User: The target is a GrpB family protein from the Terrabacteria group: MPTDFFVRINHIGSTSVPNIWAKNIVDILLEVKDYCAMERVKGLLLDHGWRCMNETKKRASFNKGYTDAGFADRVFHLHLRLYGDCDELYFCDYLRRHPEIARDYERLKLSLWKKFEHNRDGYTEAKTDFIKKYTKLGKSEFTGTDRYPKS

The starting design is a 90-residue minibinder: MSEEKKEDKIEILKSFLKLLRKEVSKMPPNEIATYYYSPAFATAAILYGLFPPSPKNKGKFIELISKNNMSKKDLEEIIEIFEDRLKEME

In silico complex, binder last:
């Protein structure tokens, strides 16, 4: 079994975008080489207290709150993906490049947060049109960098 | 812990260390890794969650990762901490 499971790792989600409000949740996108790597990493995560939030054949998402002094106030969402399944990078990159659009997203989230305070799925679904629009624009503007290589 | 799980842990730790070394090597000498934007910081955080350092290194790791901003040298110290952890497991 090759030891090179991971292709790249990136922060995504609102905490990766400067100067906007975000819940204290760190969303991490981890792109793995193949399905074999995905299955072995899933097993290790479950064995170490990561909770599976959702899983499909091609994706799995996990959360963990660290209780040691260094991470006690942070919740991590780890999004395990096959290499190239990275739309969230384009969305976050677009928001970082377009601060006014990032503020539009912040306003949308805050308005939806009040409306959907106890309904996480409804909150996520209500954001979908915004995210789809700016992910598409992010892809059209993407030029590739060392930090965000084209998939 | 079964032998299969131990072998999986060693292989996965090696892979995360390779990823961390890769991300740190990309940093210009004076670049600062922030909690919110740095792949190197994200990798270190996952490593801690999966492979806590030995007790002798835990305090040093927490000191480093509790910074909002880590230098390239700080991250190189984190790499050394997890290389020591790998030696203990192998």
């Amino acid at each position: 079994m090759p030891t090179d499971f991971f292709v790249r790792i990136n922060h995504i989600g609102s905490t990766s975008v400067p100067n906007i409000w975000a819940k204290n949740i760190v969303d991490i996108l981890l792109e793995v080489k193949d399905y074999c790597a995905m299955e072995r990493v899933k097993g290790l995560l479950l064995d170490h207290g990561w909770r599976c939030m959702n899983e499909t054949k091609k994706r799995a998402s996990f959360n963990k709150g660290y209780t040691d002094a260094g991470f006690a106030d942070r919740v991590f969402h780890l999004h395990l993906r096959l290499y190239g399944d990275c739309d969230e990078l384009y969305f976050c990159d677009y928001l970082r490049r377009h601060p006014e659009i990032a503020r539009d997203y912040e306003r949308l989230k805050l308005s939806l947060w009040k409306k959907f305070e106890h309904n996480r799925d409804g909150y996520t679904e209500a954001k979908t049109d915004f995210i789809k629009k700016y992910t598409k624009l992010g892809k059209s503007e993407f030029t590739g960098t060392d930090r965000y290589p084209k998939s | 812990m079964s032998e299969e799980k131990k072998e999986d842990k060693i292989e996965i730790l090696k892979s995360f260390l390779k990823l961390l070394r890769k991300e740190v090597s990309k940093m210009p000498p004076n670049e600062i890794a922030t909690y919110y934007y740095s792949p190197a910081f994200a990798t270190a955080a996952i490593l801690y969650g999966l492979f806590p350092p030995s007790p002798k290194n835990k305090g040093k790791f927490i000191e480093l990762i509790s910074k909002n901003n880590m230098s390239k040298k700080d991250l190189e110290e984190i790499i050394e901490i997890f290389e020591d952890r790998l030696k203990e497991m192998e």

Where does it sit?

Advisor: It covers a hydrophobic patch formed by the target's F5 and F6 loop, strand residues I9 and I28, and helix residue L44, and extends to the loop bearing F71. The target's R40, D47 and D68 offer charged partners. All structures and outcomes here are computed predictions, with no binding measurements behind them.

User: What does L50Y do?

Advisor: The binder's L50, in helix 2, rests against target L44, L45 and H48. The swap is predicted to diminish binding sharply. No reliable pose emerges, though tyrosine may be too bulky here.

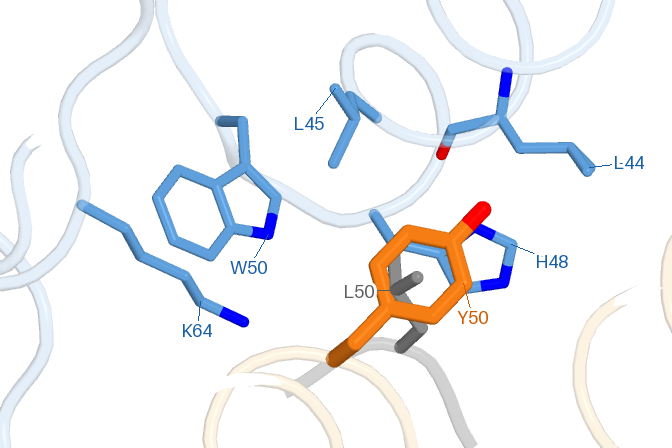
L50Y near target L44, L45 and H48, with the old side chain gray, the new one orange and target residues blue. Throughout, dashed lines are the polar contacts of just the one model drawn; the description keeps to bonds found in a majority of the models.

User: And F16H/L50V?

Advisor: This changes the same leucine plus F16 in helix 1, which touches target F6 and L30. Computed binding falls steeply. The binder's placement is uncertain, and neither swap can be blamed alone.

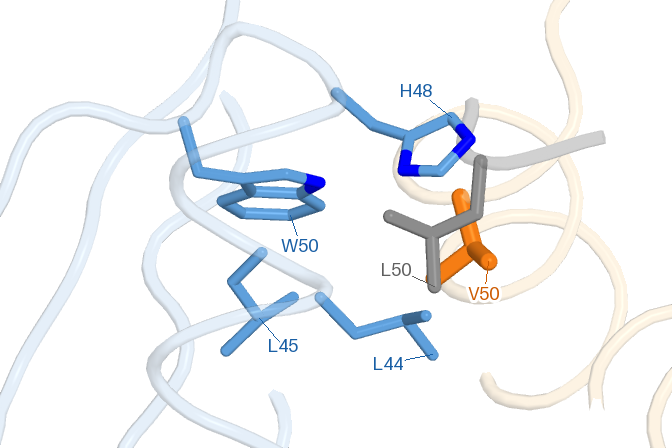
L50V beside target L44, L45, H48 and W50.

User: What about S15I?

Advisor: S15, in binder helix 1, hydrogen-bonds to the backbone of target T3 and F5. The modelled interface deteriorates. Isoleucine touches target T3 and F6 without those bonds, and binder E11 loses its salt bridge to target R40, suggesting that the larger side chain disturbs its surroundings.

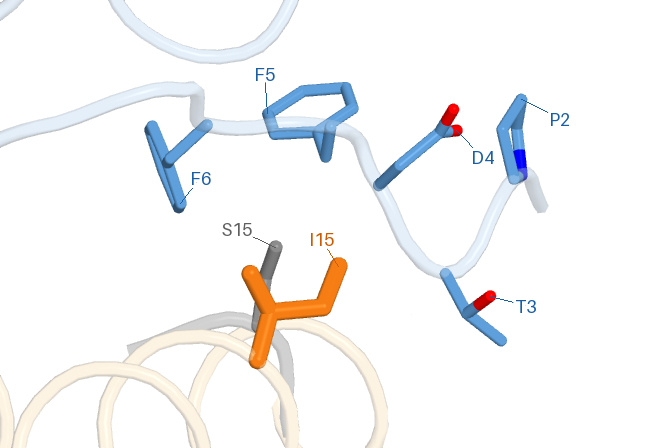
S15I alongside target T3, F5 and F6.

User: How does Y48W/G49Y fare?

Advisor: In binder helix 2, Y48 hydrogen-bonds to target D68 and touches F71, while G49's backbone bonds to target K64. Computed binding holds steady. Both bonds disappear, but both new rings reach target F71 and the tyrosine also meets target W50 and F76, so packing may compensate. The starting design stays.

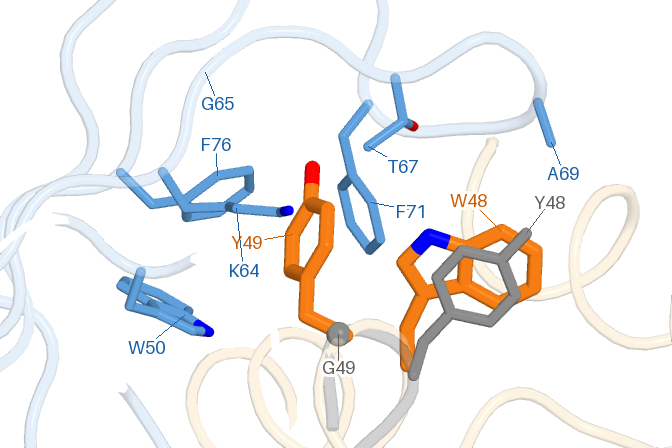
Y48W/G49Y among target W50, K64, F71 and F76.

User: What happens with L19A/L50F?

Advisor: L19, in binder helix 1, lies against target F6, R8 and I9, and L50 against the target's L44 helix. The pair is predicted to be harmful. Without a dependable pose, lost packing at one position and crowding at the other are only possibilities.

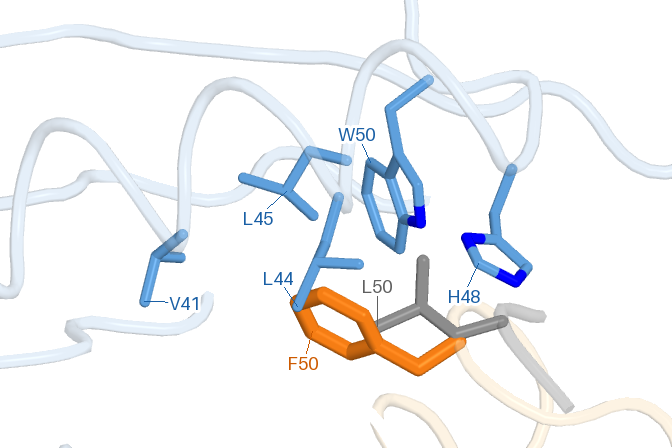
L50F near target V41, L44, L45 and H48.

User: And A42S/Y48V?

Advisor: A42, in binder helix 2, nestles against target I9 and I28, while Y48 engages target D68 and F71. Computed binding goes down, and the pose is unresolved. A hydroxyl on a greasy surface or the missing ring could be responsible.

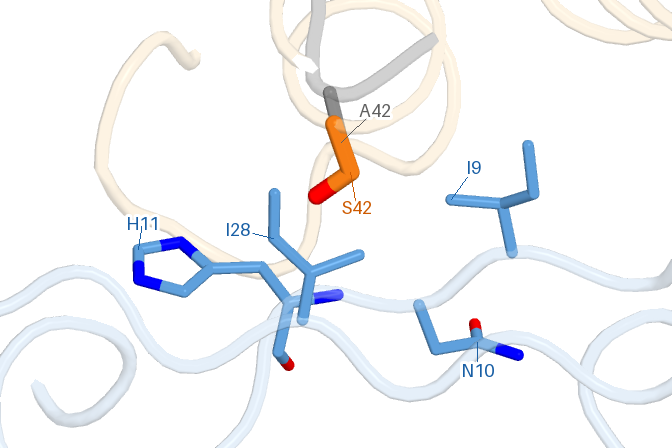
A42S beside target I9, H11 and I28.

User: What does A45Q change?

Advisor: A45, in binder helix 2, touches target F71 and F76, and its backbone bonds to target Y66. The swap is predicted to be harmless, with no advantage. Glutamine loses that bond but keeps both aromatic neighbours, which may suffice.

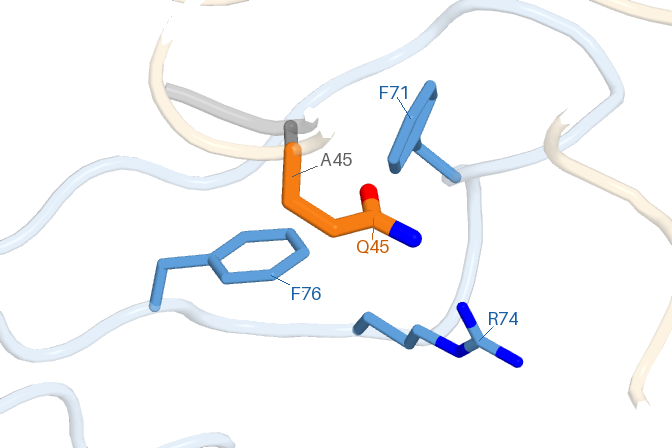
A45Q with target F71, R74 and F76.

User: How about E23K?

Advisor: E23, in binder helix 1, only grazes target I9. The modelled interface is about as good as before. Lysine hydrogen-bonds to the target's I9 backbone, N10 and S151, but such bonds may gain little over bonds to water.

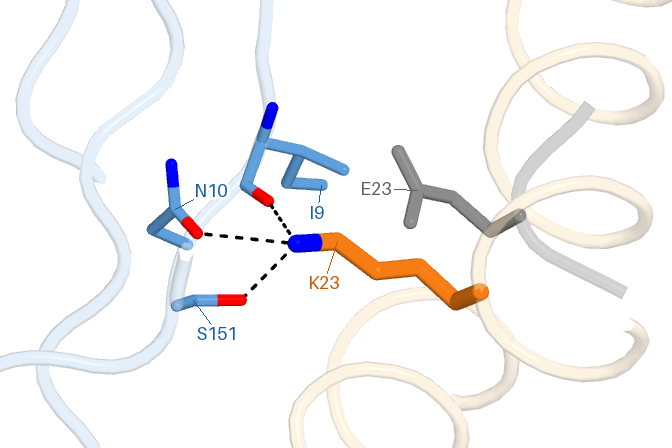
E23K near target I9, N10 and S151.

User: And L19D?

Advisor: This replaces the binder leucine facing target F6, R8 and I9. It is predicted to diminish binding. No trustworthy pose results; a charge probably suits this largely hydrophobic spot poorly.

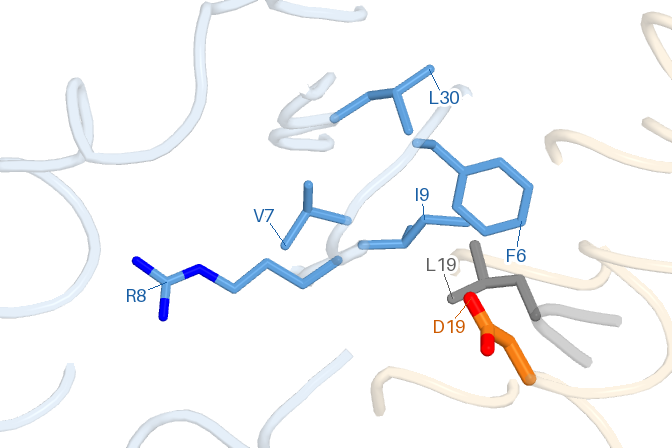
L19D beside target F6, R8 and I9.

User: What about S15G?

Advisor: This removes the serine side chain that bonds to the backbone of target T3 and F5. Computed binding is essentially unchanged. Glycine merely brushes target T3 and F6, so those bonds appear dispensable, and bulk better explains the isoleucine result.

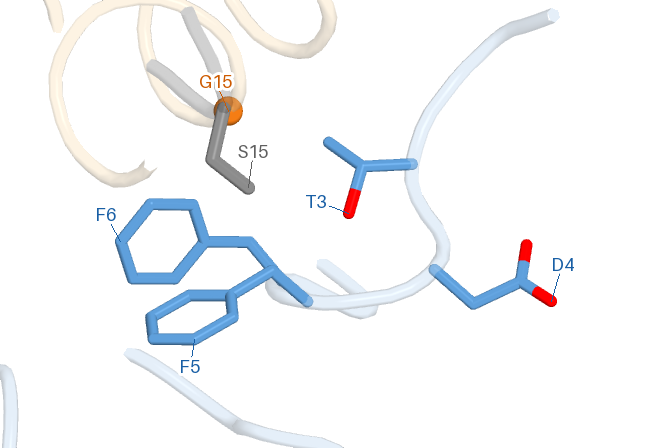
S15G alongside target T3, D4, F5 and F6.

User: What does the variant D8Q/I12L do?

Advisor: In binder helix 1, D8 forms a salt bridge with target R40, and I12 sits among target F5, F6, R40, V41 and L44. The pair is predicted to be neutral. The bridge goes, but leucine retains target F5, F6 and L44, perhaps the contacts that matter most. The starting sequence remains the best design so far.

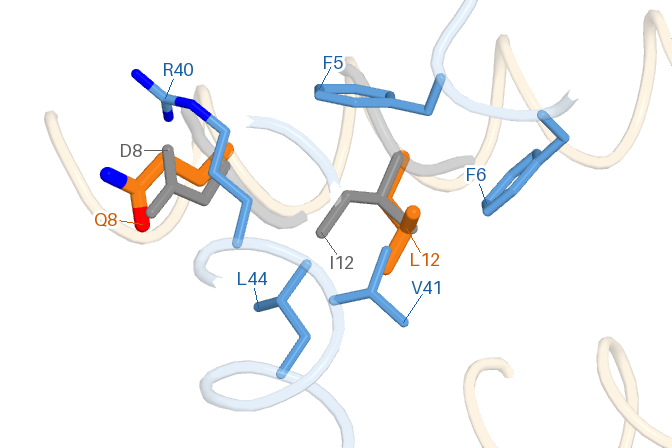
D8Q/I12L among target F5, F6, R40 and L44.

User: And K9A/L19W?

Advisor: K9, in binder helix 1, touches target L44 and hydrogen-bonds to H48; binder L19 covers target F6, R8 and I9. The pair is predicted to boost binding greatly, making this the best design so far. Alanine scarcely reaches the target, while tryptophan keeps leucine's partners and binder F16 gains target I9. The broad ring plausibly covers this surface better, but no variant separates the two swaps.

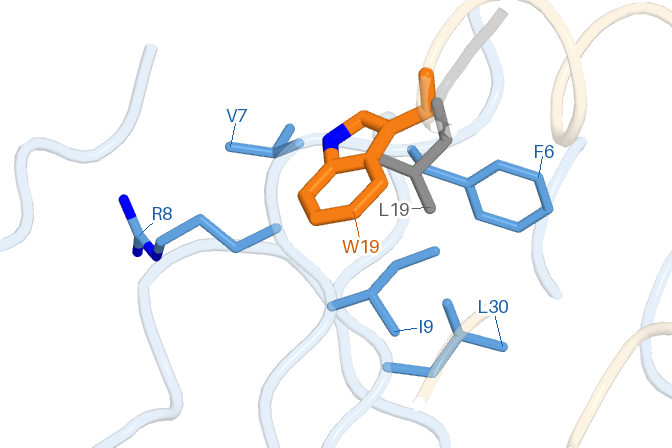
L19W beside target F6, R8 and I9.

User: With those carried forward, what does A45L do?

Advisor: Binder A45 still faces target F71 and F76. Computed binding drops. Leucine keeps both, holds the backbone bond to target Y66 and adds target I28, so its own contacts don't explain the result. Some are lost elsewhere, including binder Y35's with target H11.

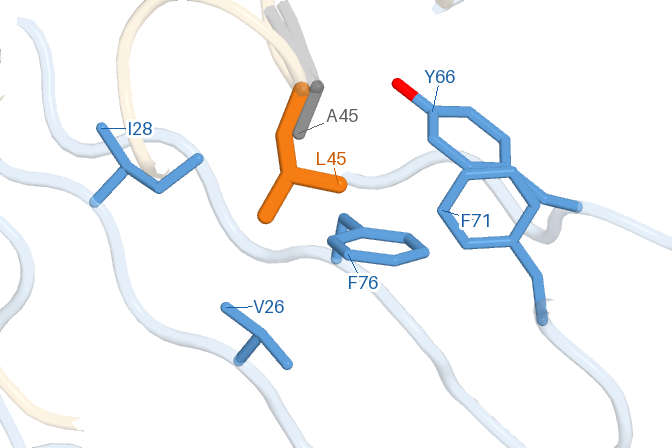
A45L among target I28, Y66, F71 and F76.

User: How does T43I/L50I fare?

Advisor: In binder helix 2, T43 skims target I9, while L50 touches target L44, L45 and H48. The modelled interface deteriorates severely. I43 settles against target I9, and I50 stops packing against target H48, though its backbone bond there persists. Isoleucine's shape may fit poorly at either position.

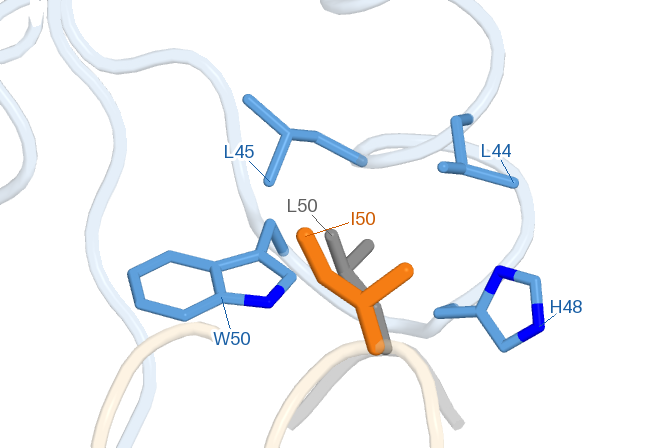
L50I near target L44, L45 and H48.

User: What about E11V?

Advisor: E11, in binder helix 1, hydrogen-bonds to target T3, touches F5 and pairs with R40. The swap is predicted to be harmful. Valine keeps only target F5, so the lost polar interactions may be the cost.

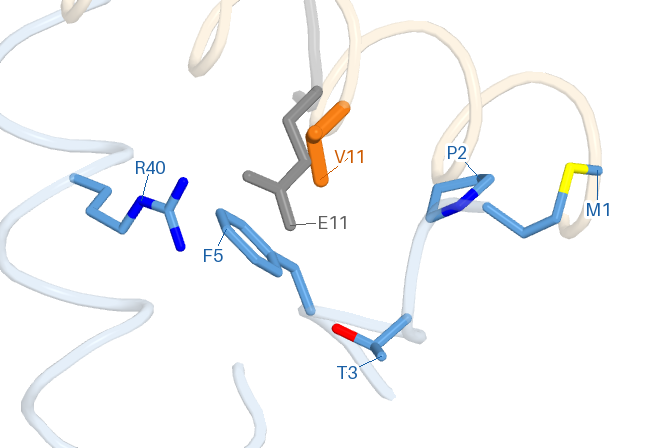
E11V with target T3, F5 and R40.

User: And L50T?

Advisor: Binder L50 leans on target L44, L45 and H48, with a backbone bond to H48. Computed binding goes up, and this becomes the best design so far. Threonine still touches target L44 and H48 and adds a hydrogen bond to the target's W50. Its small size and hydroxyl probably suit this partly polar spot.

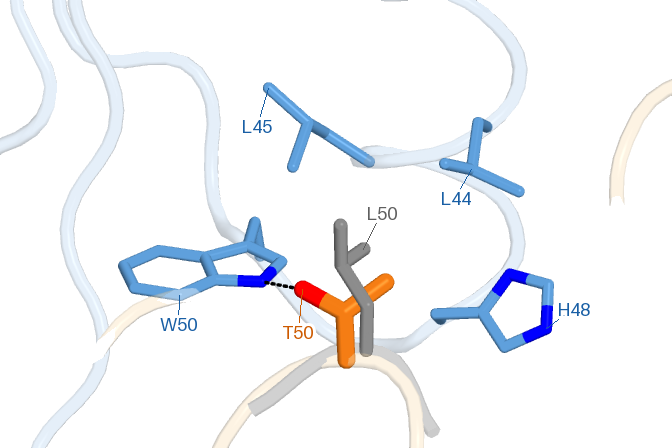
L50T beside target L44, L45, H48 and W50.

User: Which design is best overall?

Advisor: K9A/L19W/L50T, predicted to bind far better than the start: MSEEKKEDAIEILKSFLKWLRKEVSKMPPNEIATYYYSPAFATAAILYGTFPPSPKNKGKFIELISKNNMSKKDLEEIIEIFEDRLKEME

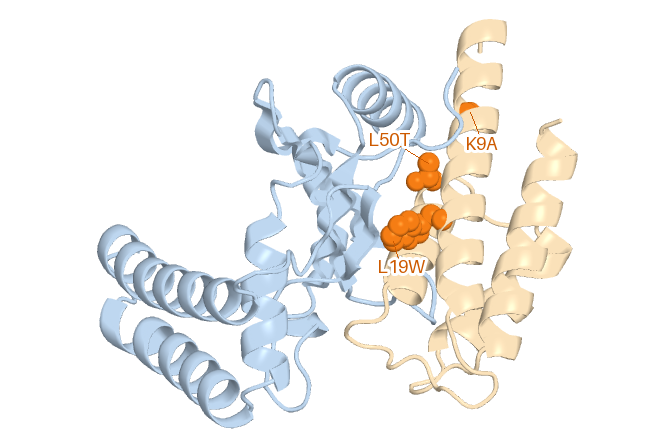
The final complex, with the target pale blue, the binder pale orange and the K9A/L19W/L50T side chains as orange spheres.

User: What does this target want from a binder?

Advisor: The predictions favor a hydrophobic core. Binder I12 and F16 cover target F6, while binder W19, favored together with A9, lies along target V7, R8 and I9. Binder A42 and I46 meet target I28, and binder Y48, F61 and I65 gather around target F71.

Among the binder's polar positions, they favor glutamate at 11, facing target R40, and threonine at 50, bonding to target W50. Binder position 15 does best small, and 45 accepts alanine or glutamine.

They disfavor isoleucine at 15, aspartate at 19, valine at 11, leucine at 45 and tyrosine at 50. Valine, isoleucine and phenylalanine at 50 are also suspect, although each appears only alongside another swap. Extra contacts alone, as with lysine at 23, do not ensure better predicted binding.